The starting design is a 67-residue minibinder that lays two helices and an acidic N-terminal loop against its target, Armadillo repeat-containing kinesin-like protein 2 from Mesangiospermae. Every structure and binding change here is a computer prediction, not a measurement.

Target: MTQGGICLLAMTASDAEDPQTLRMVAGALANLCGNDKLQMRLRSEGGIKALLGMVRCRHPDVLSQVARGIANFAKCESRASSQGTKPVRSLLIEDGALPWIVQNANNEASLIRRHVELALCHLAQHEVNAKDMISGGALWELVRISRDCSREDIKALARRTLTSSSTFLAEMRRLRIEV

Starting design: DDDDDDDDDLYYDDKDFLKVMDNYQKELKKYMKEAIKAGDFDKLFRLFKVFMAVPDLIKEIFGDDDD

The binder's first helix runs along the target from Gln20 to Lys37, and its second covers target Gly5 to Met24. The loop reaches toward target Lys75, Arg114 and Arg151. Each mutant is compared with the reference, the best design so far, and all substitutions are in the binder.

Q: Tyr12 grazes target Asn31, Gly34 and Arg79, and Asp14 forms a salt bridge with target Lys37. Would Tyr12 to Thr with Asp14 to Trp make the binder better?

A: Probably not; it looks worse. The mutant cannot be placed reliably. Tryptophan cannot keep the charge pair, a plausible cost, though the smaller residue at 12 may contribute.

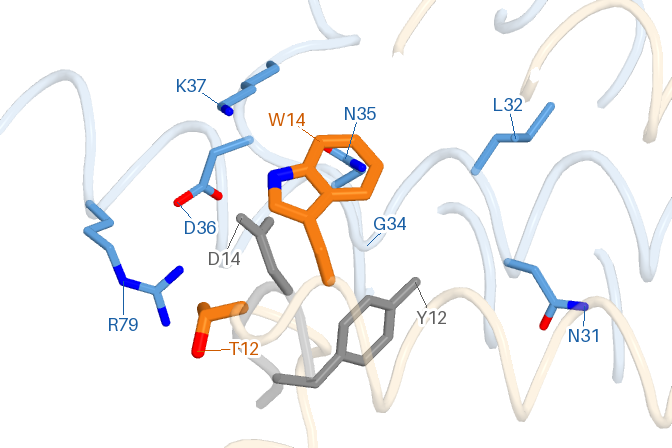
Tyr12 to Thr and Asp14 to Trp near target Asn31, Gly34, Lys37 and Arg79, with old side chains gray, new ones orange and target residues blue. Each close-up shows one of several predicted models, with close polar atoms joined by dashes; the text counts only contacts that most of the models share.

Q: Asp3 pairs with target Arg114, Glu27 pairs with target Arg23 and touches target Met24, and Arg46 rests on target Ala16. Should I expect Asp3 to Glu, Glu27 to Leu and Arg46 to Lys to boost binding?

A: No, expect a steep predicted decline. No dependable pose emerges. Two substitutions conserve charge, so suspicion falls on Leu27, which leaves target Arg23 without its partner.

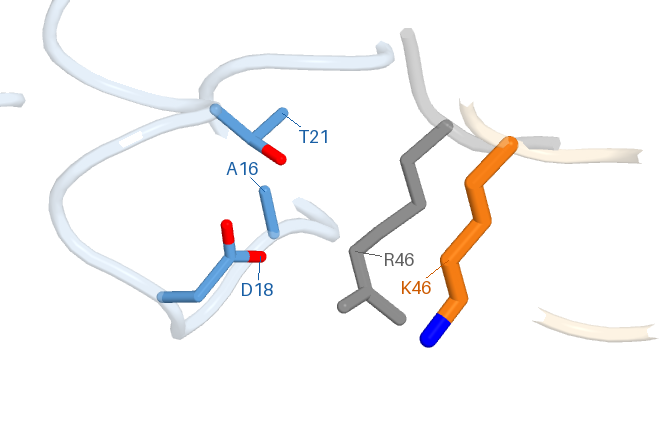
Arg46 to Lys, overlaid on the reference pose, by target Ala16, Asp18 and Thr21.

Q: Asp4 also pairs with target Arg114. Can you tell me if Asp4 to Glu, Glu27 to Arg and Arg46 to Gln compromise binding?

A: Yes, predicted binding is badly compromised, and the pose is uncertain. Arg27 would face target Arg23, turning attraction into repulsion, although the other substitutions may share the blame.

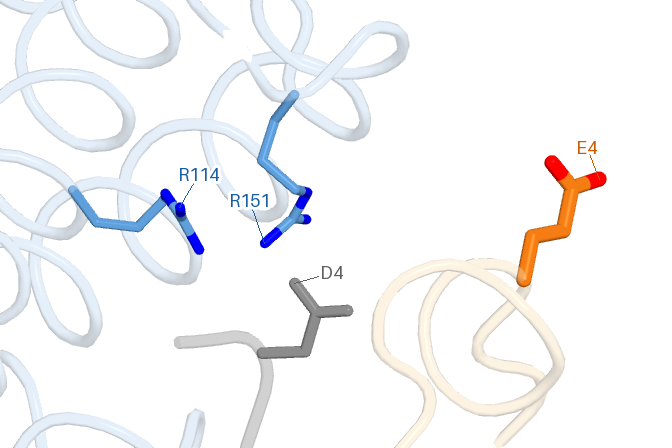
Asp4 to Glu, overlaid on the reference pose, by target Arg114 and Arg151.

Q: Asp6 lies against target Leu111 and His115, and Ala53 against target Gly5, Leu8 and Leu9. Would Asp6 to Glu, Glu27 to Leu and Ala53 to Gln make the binder better?

A: Probably not; it looks far worse, with no convincing placement. The salt bridge to target Arg23 is again impossible, and glutamine may be too long and polar for the site alanine fills.

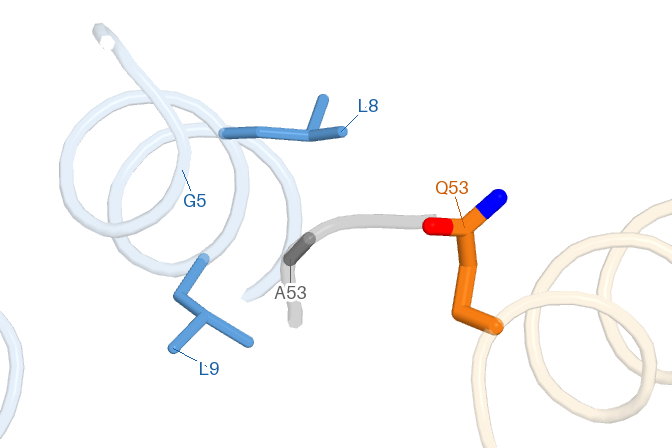
Ala53 to Gln, overlaid on the reference pose, by target Gly5, Leu8 and Leu9.

Q: Tyr24 covers target Met24, Gly27 and Ala28 and hydrogen-bonds to that methionine's backbone. Should I expect Tyr24 to Ala, with Tyr12 to Asn and Glu27 to Phe, to boost binding?

A: No, a large decline is predicted, and the pose is unresolved. Alanine probably leaves this nonpolar patch underfilled, but the mutant also gives up the acid at 27 and the ring at 12.

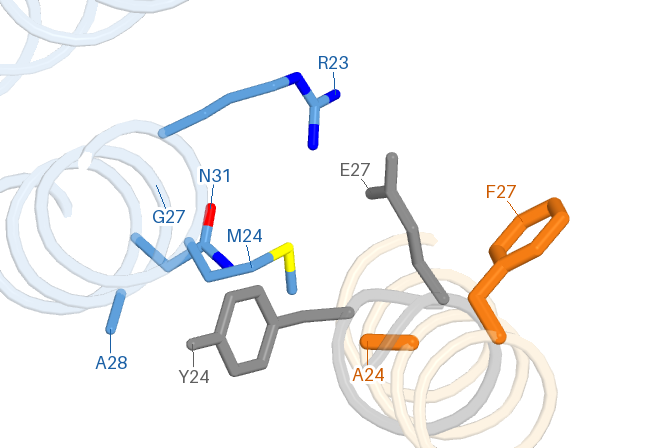
Tyr24 to Ala and Glu27 to Phe, overlaid on the reference pose, by target Arg23, Met24, Gly27 and Ala28.

Q: Asp1 has no lasting target contact, while Leu28 touches target Met24. Can you tell me if Asp1 to Glu, Leu28 to Tyr and Ala53 to Leu compromise binding?

A: Yes, modelled binding is compromised. The placement is unreliable. Both helix substitutions add bulk where the binder already meets the target, so crowding at either could be responsible.

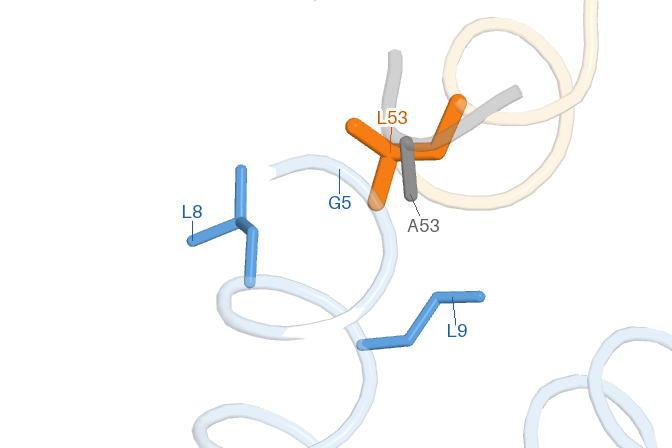
Ala53 to Leu by target Gly5, Leu8 and Leu9.

Q: Leu10 contacts target Ala71, Asn72, His115 and Leu118. Tyr11 leans on target Lys75 and His122, hydrogen-bonding to the histidine. Would Leu10 to Val with Tyr11 to Phe make the binder better?

A: Probably, yes, and by a wide margin. Val10 sits against target Asn72, Lys75 and Cys76, while Phe11 brushes target Gly34 and Arg79. The changed partners suggest that a shorter side chain and a missing hydroxyl let the loop settle in a better position, though their effects cannot be separated. This mutant becomes the reference.

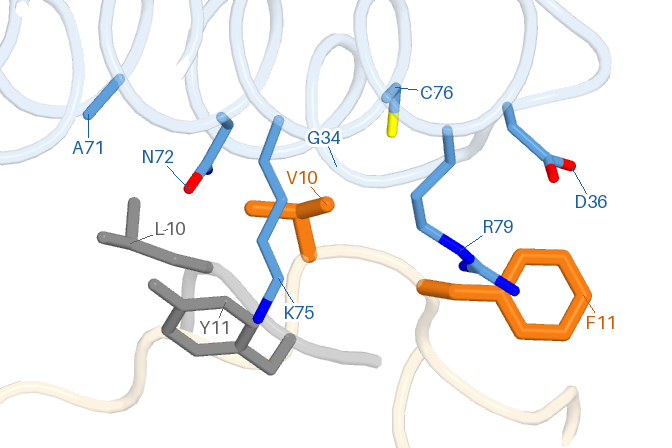
Leu10 to Val and Tyr11 to Phe among target Gly34, Asn72, Lys75, Cys76 and Arg79.

Q: Asp6 now only skims target Arg151. Asp8 pairs with target Lys75 and Arg151 but lies near the like charge of target Asp153. Tyr24 still rests on target Met24 and Ala28. Should I expect Asp6 to Gly, Asp8 to Ala and Tyr24 to Ile to boost binding?

A: Yes, a boost is likely. Gly6 makes a backbone hydrogen bond to target Arg151. Ala8 tucks against target Ala71 and Lys75, retaining a backbone bond to the lysine. Ile24 covers target Met24, Gly27 and Ala28 without tyrosine's hydrogen bond.

Elsewhere, the backbones of Asp9 and Val20 bond to target Asn72 and Asn31 respectively, Tyr12 bonds to target Arg79, and Leu47 leaves target Met24. A closer loop fit and relief from repulsion may outweigh the lost salt bridges. All three substitutions are carried forward.

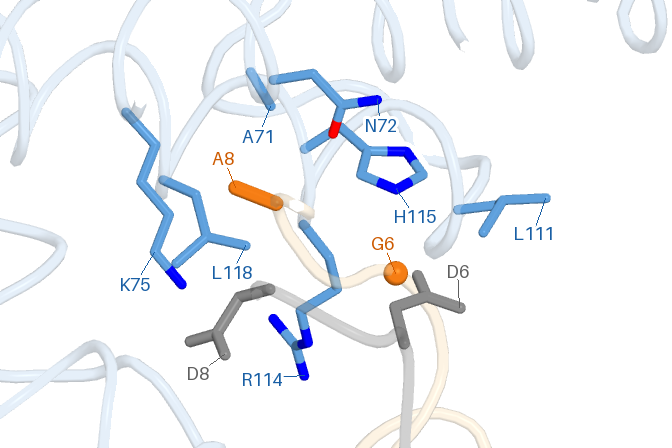
Asp8 to Ala and Asp6 to Gly near target Ala71, Lys75, Arg114 and His115.

Q: Ala8 nestles by target Ala71 and Lys75, and Leu47 touches target Thr21. Can you tell me if Ala8 to Tyr with Leu47 to His compromises binding?

A: Yes, predicted binding suffers severely, and no trustworthy pose is found. Tyrosine may not fit where the loop runs close to the target, and histidine makes the contact at 47 more polar.

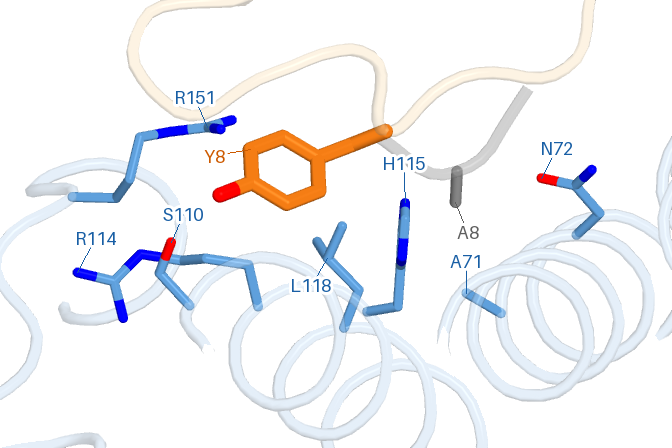
Ala8 to Tyr near target Ala71, Asn72, His115 and Leu118.

Q: Lys49 forms a salt bridge with target Asp15, and Glu27 keeps its own with target Arg23. Would Glu27 to Gln, Leu47 to Met and Lys49 to Trp make the binder better?

A: Probably not; it looks much worse, and its position is uncertain. Glutamine preserves glutamate's shape but not its charge, so two salt bridges are forfeited together. That is a likely cause, though Met47 is not cleared.

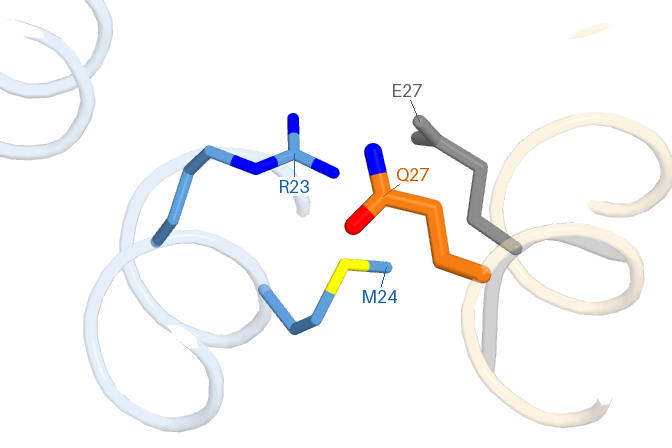
Glu27 to Gln, overlaid on the reference pose, by target Arg23 and Met24.

Q: Leu57 sits among target Gly5, Ile6, Leu9 and Leu32. Should I expect Leu57 to Ile to boost binding?

A: Yes, a boost is predicted. Ile57 keeps the same partners. Nearby, Lys49 gains contact with target Leu8 and Ala53 with target Gly5, while Val50 leaves target Val25 and Tyr12 loses its bond to target Arg79. Branching closer to the backbone may seat the helix better on this hydrophobic patch. This mutant is the new reference.

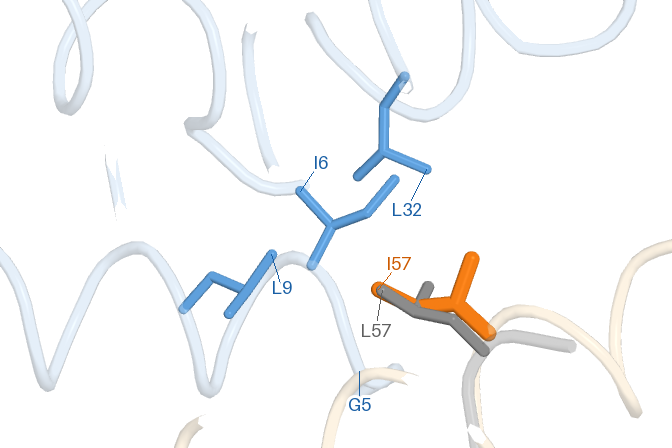
Leu57 to Ile among target Gly5, Ile6, Leu9 and Leu32.

Q: Arg46 still touches only target Ala16. Can you tell me if Arg46 to His compromises binding?

A: No, predicted binding is intact and about the same. His46 contacts target Asp15 as well as Ala16. Arginine makes no salt bridge here, which may explain why it is replaceable. The reference keeps Arg46.

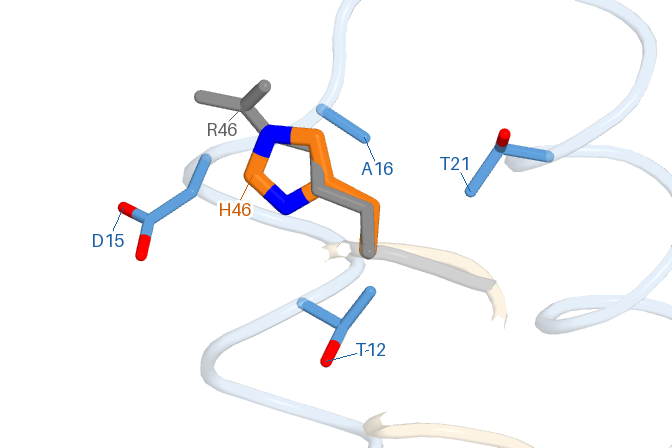
Arg46 to His by target Thr12, Asp15, Ala16 and Thr21.

Q: Phe11 now lies on target Asn31 and Gly34, bonding backbone to backbone with the glycine. Tyr12 rests on target Arg79, and Met21 on target Asn31 and Leu32. Would Phe11 to Ser, Tyr12 to Trp and Met21 to Phe make the binder better?

A: Probably not; it looks far worse. Ser11 has no stable contact, Trp12 shifts to target Gly34 and Asn35, and Phe21 adds target Ala28. Asp9 gains a salt bridge to target Lys75, but Gly6 and Ala8 lose their backbone bonds and Ala8 leaves target Ala71. The loop seems to slip, perhaps because Phe11 no longer anchors it.

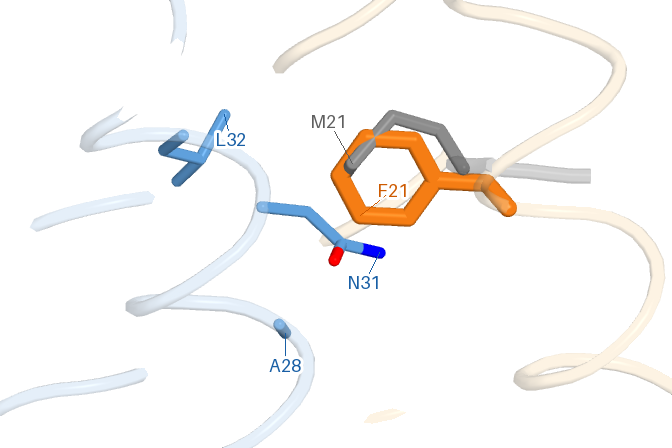
Met21 to Phe by target Ala28, Asn31 and Leu32.

Q: Tyr31 lies against target Gln20 and Met24 and hydrogen-bonds to target Arg23. Lys49 meets target Leu8 and Asp15. Should I expect Tyr31 to Phe with Lys49 to Leu to boost binding?

A: No, expect a sharp fall in predicted binding. No pose is credible. Phenylalanine lacks the bonding hydroxyl and leucine lacks the charge, so either missing polar link could matter.

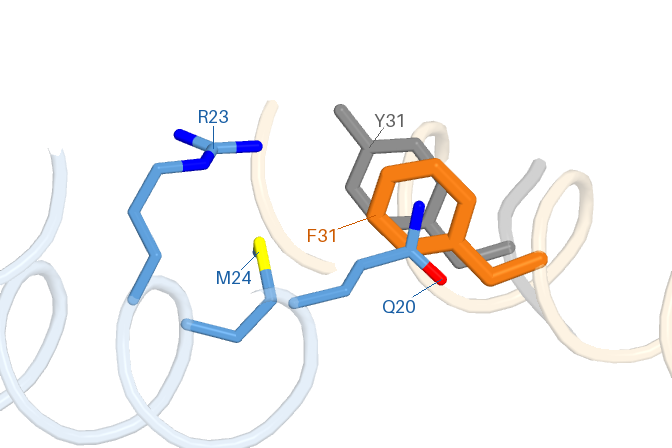
Tyr31 to Phe, overlaid on the reference pose, by target Gln20, Arg23 and Met24.

Q: Asp7 bonds to target His115 through its backbone. Can you tell me if Asp7 to Glu with Arg46 to His compromises binding?

A: No, modelled binding is essentially unchanged. Glu7 keeps the bond, as suits a contact made by the backbone, and His46 again reaches target Asp15. Tyr12 bonds to target Arg79 and Lys43 pairs with target Asp18, without evident benefit. The reference stands.

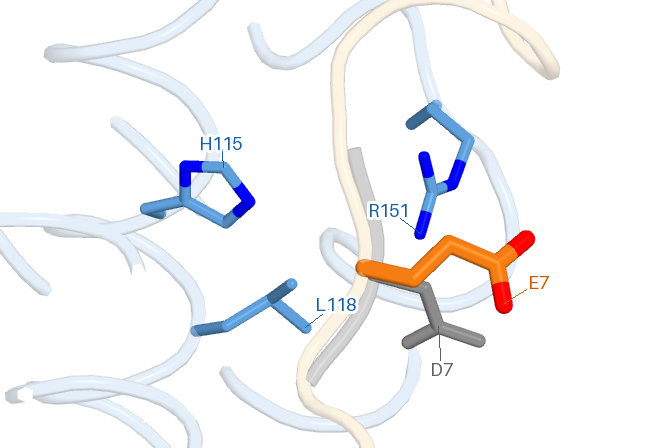
Asp7 to Glu near target His115, Leu118 and Arg151.

Q: The binder's Lys37 has no persistent target contact, and Tyr31 bonds to target Arg23. Would Tyr31 to Phe with Lys37 to Glu make the binder better?

A: Probably not; it looks considerably worse. Phe31 stays on target Gln20 and Met24 but loses the hydrogen bond, and Glu37 remains off the interface. Asp7 and Ala8 also lose backbone bonds, a distant change the local contacts do not explain. The missing hydroxyl is the natural suspect, but the charge reversal could act indirectly.

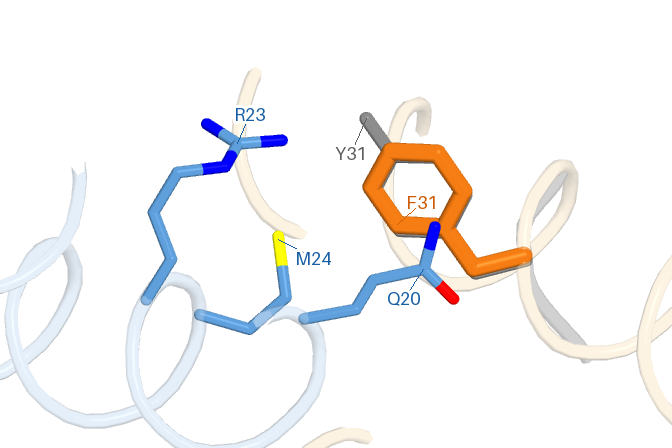
Tyr31 to Phe by target Gln20, Arg23 and Met24.

Q: Ala53 still fits against target Gly5, Leu8 and Leu9. Should I expect Ala53 to Leu alone to boost binding?

A: No, expect a large predicted decline. The mutant finds no reliable placement, and here one substitution is responsible. The helices probably approach too closely to admit a larger side chain, even a hydrophobic one, which also fits the earlier leucine and glutamine mutants.

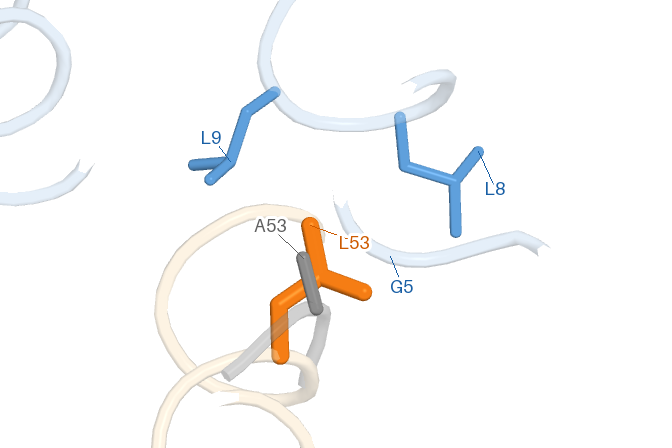
Ala53 to Leu against target Gly5, Leu8 and Leu9.

The best design carries Asp6 to Gly, Asp8 to Ala, Leu10 to Val, Tyr11 to Phe, Tyr24 to Ile and Leu57 to Ile. Its interface is confidently modelled, and it is predicted to bind far better than the start.

Final design: DDDDDGDADVFYDDKDFLKVMDNIQKELKKYMKEAIKAGDFDKLFRLFKVFMAVPDIIKEIFGDDDD

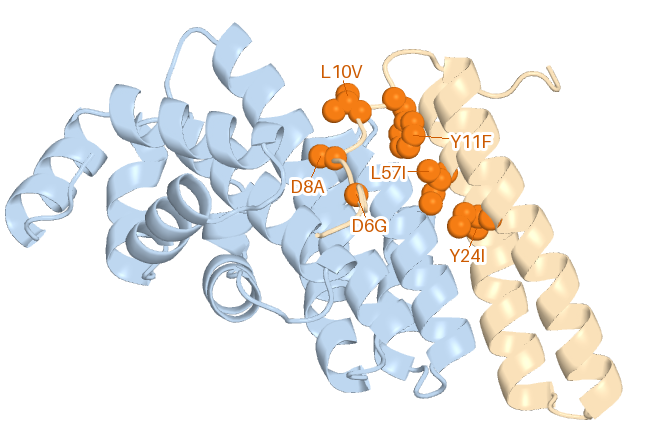
The whole final complex, with the target pale blue, the binder pale orange and side chains that differ from the start as orange spheres.

For this target, the predictions favor a closely fitted nonpolar core. Position 53 needs a small residue against target Gly5, Leu8 and Leu9, and 57 prefers isoleucine to leucine. These are the firmest preferences, since each was tested alone. Along the first helix, Phe17, Met21, Ile24 and Leu28 cover the target from Met24 to Asn35.

In the loop, the predictions favor small residues at 6 and 8, where the backbone bonds to target Arg151 and Lys75, followed by valine at 10 and phenylalanine at 11. Positions 7 and 46 tolerate the alternatives glutamate and histidine.

Around the core, they favor keeping Glu27 and Tyr31 on target Arg23, Lys49 on target Asp15, and Asp14 on target Lys37. Every mutant replacing one of these fares worse, though always alongside other substitutions. The changes to avoid are added bulk at 53 and, less certainly, bulk at 8, shrinking 11 or 24 to a tiny side chain, and removing those polar partners.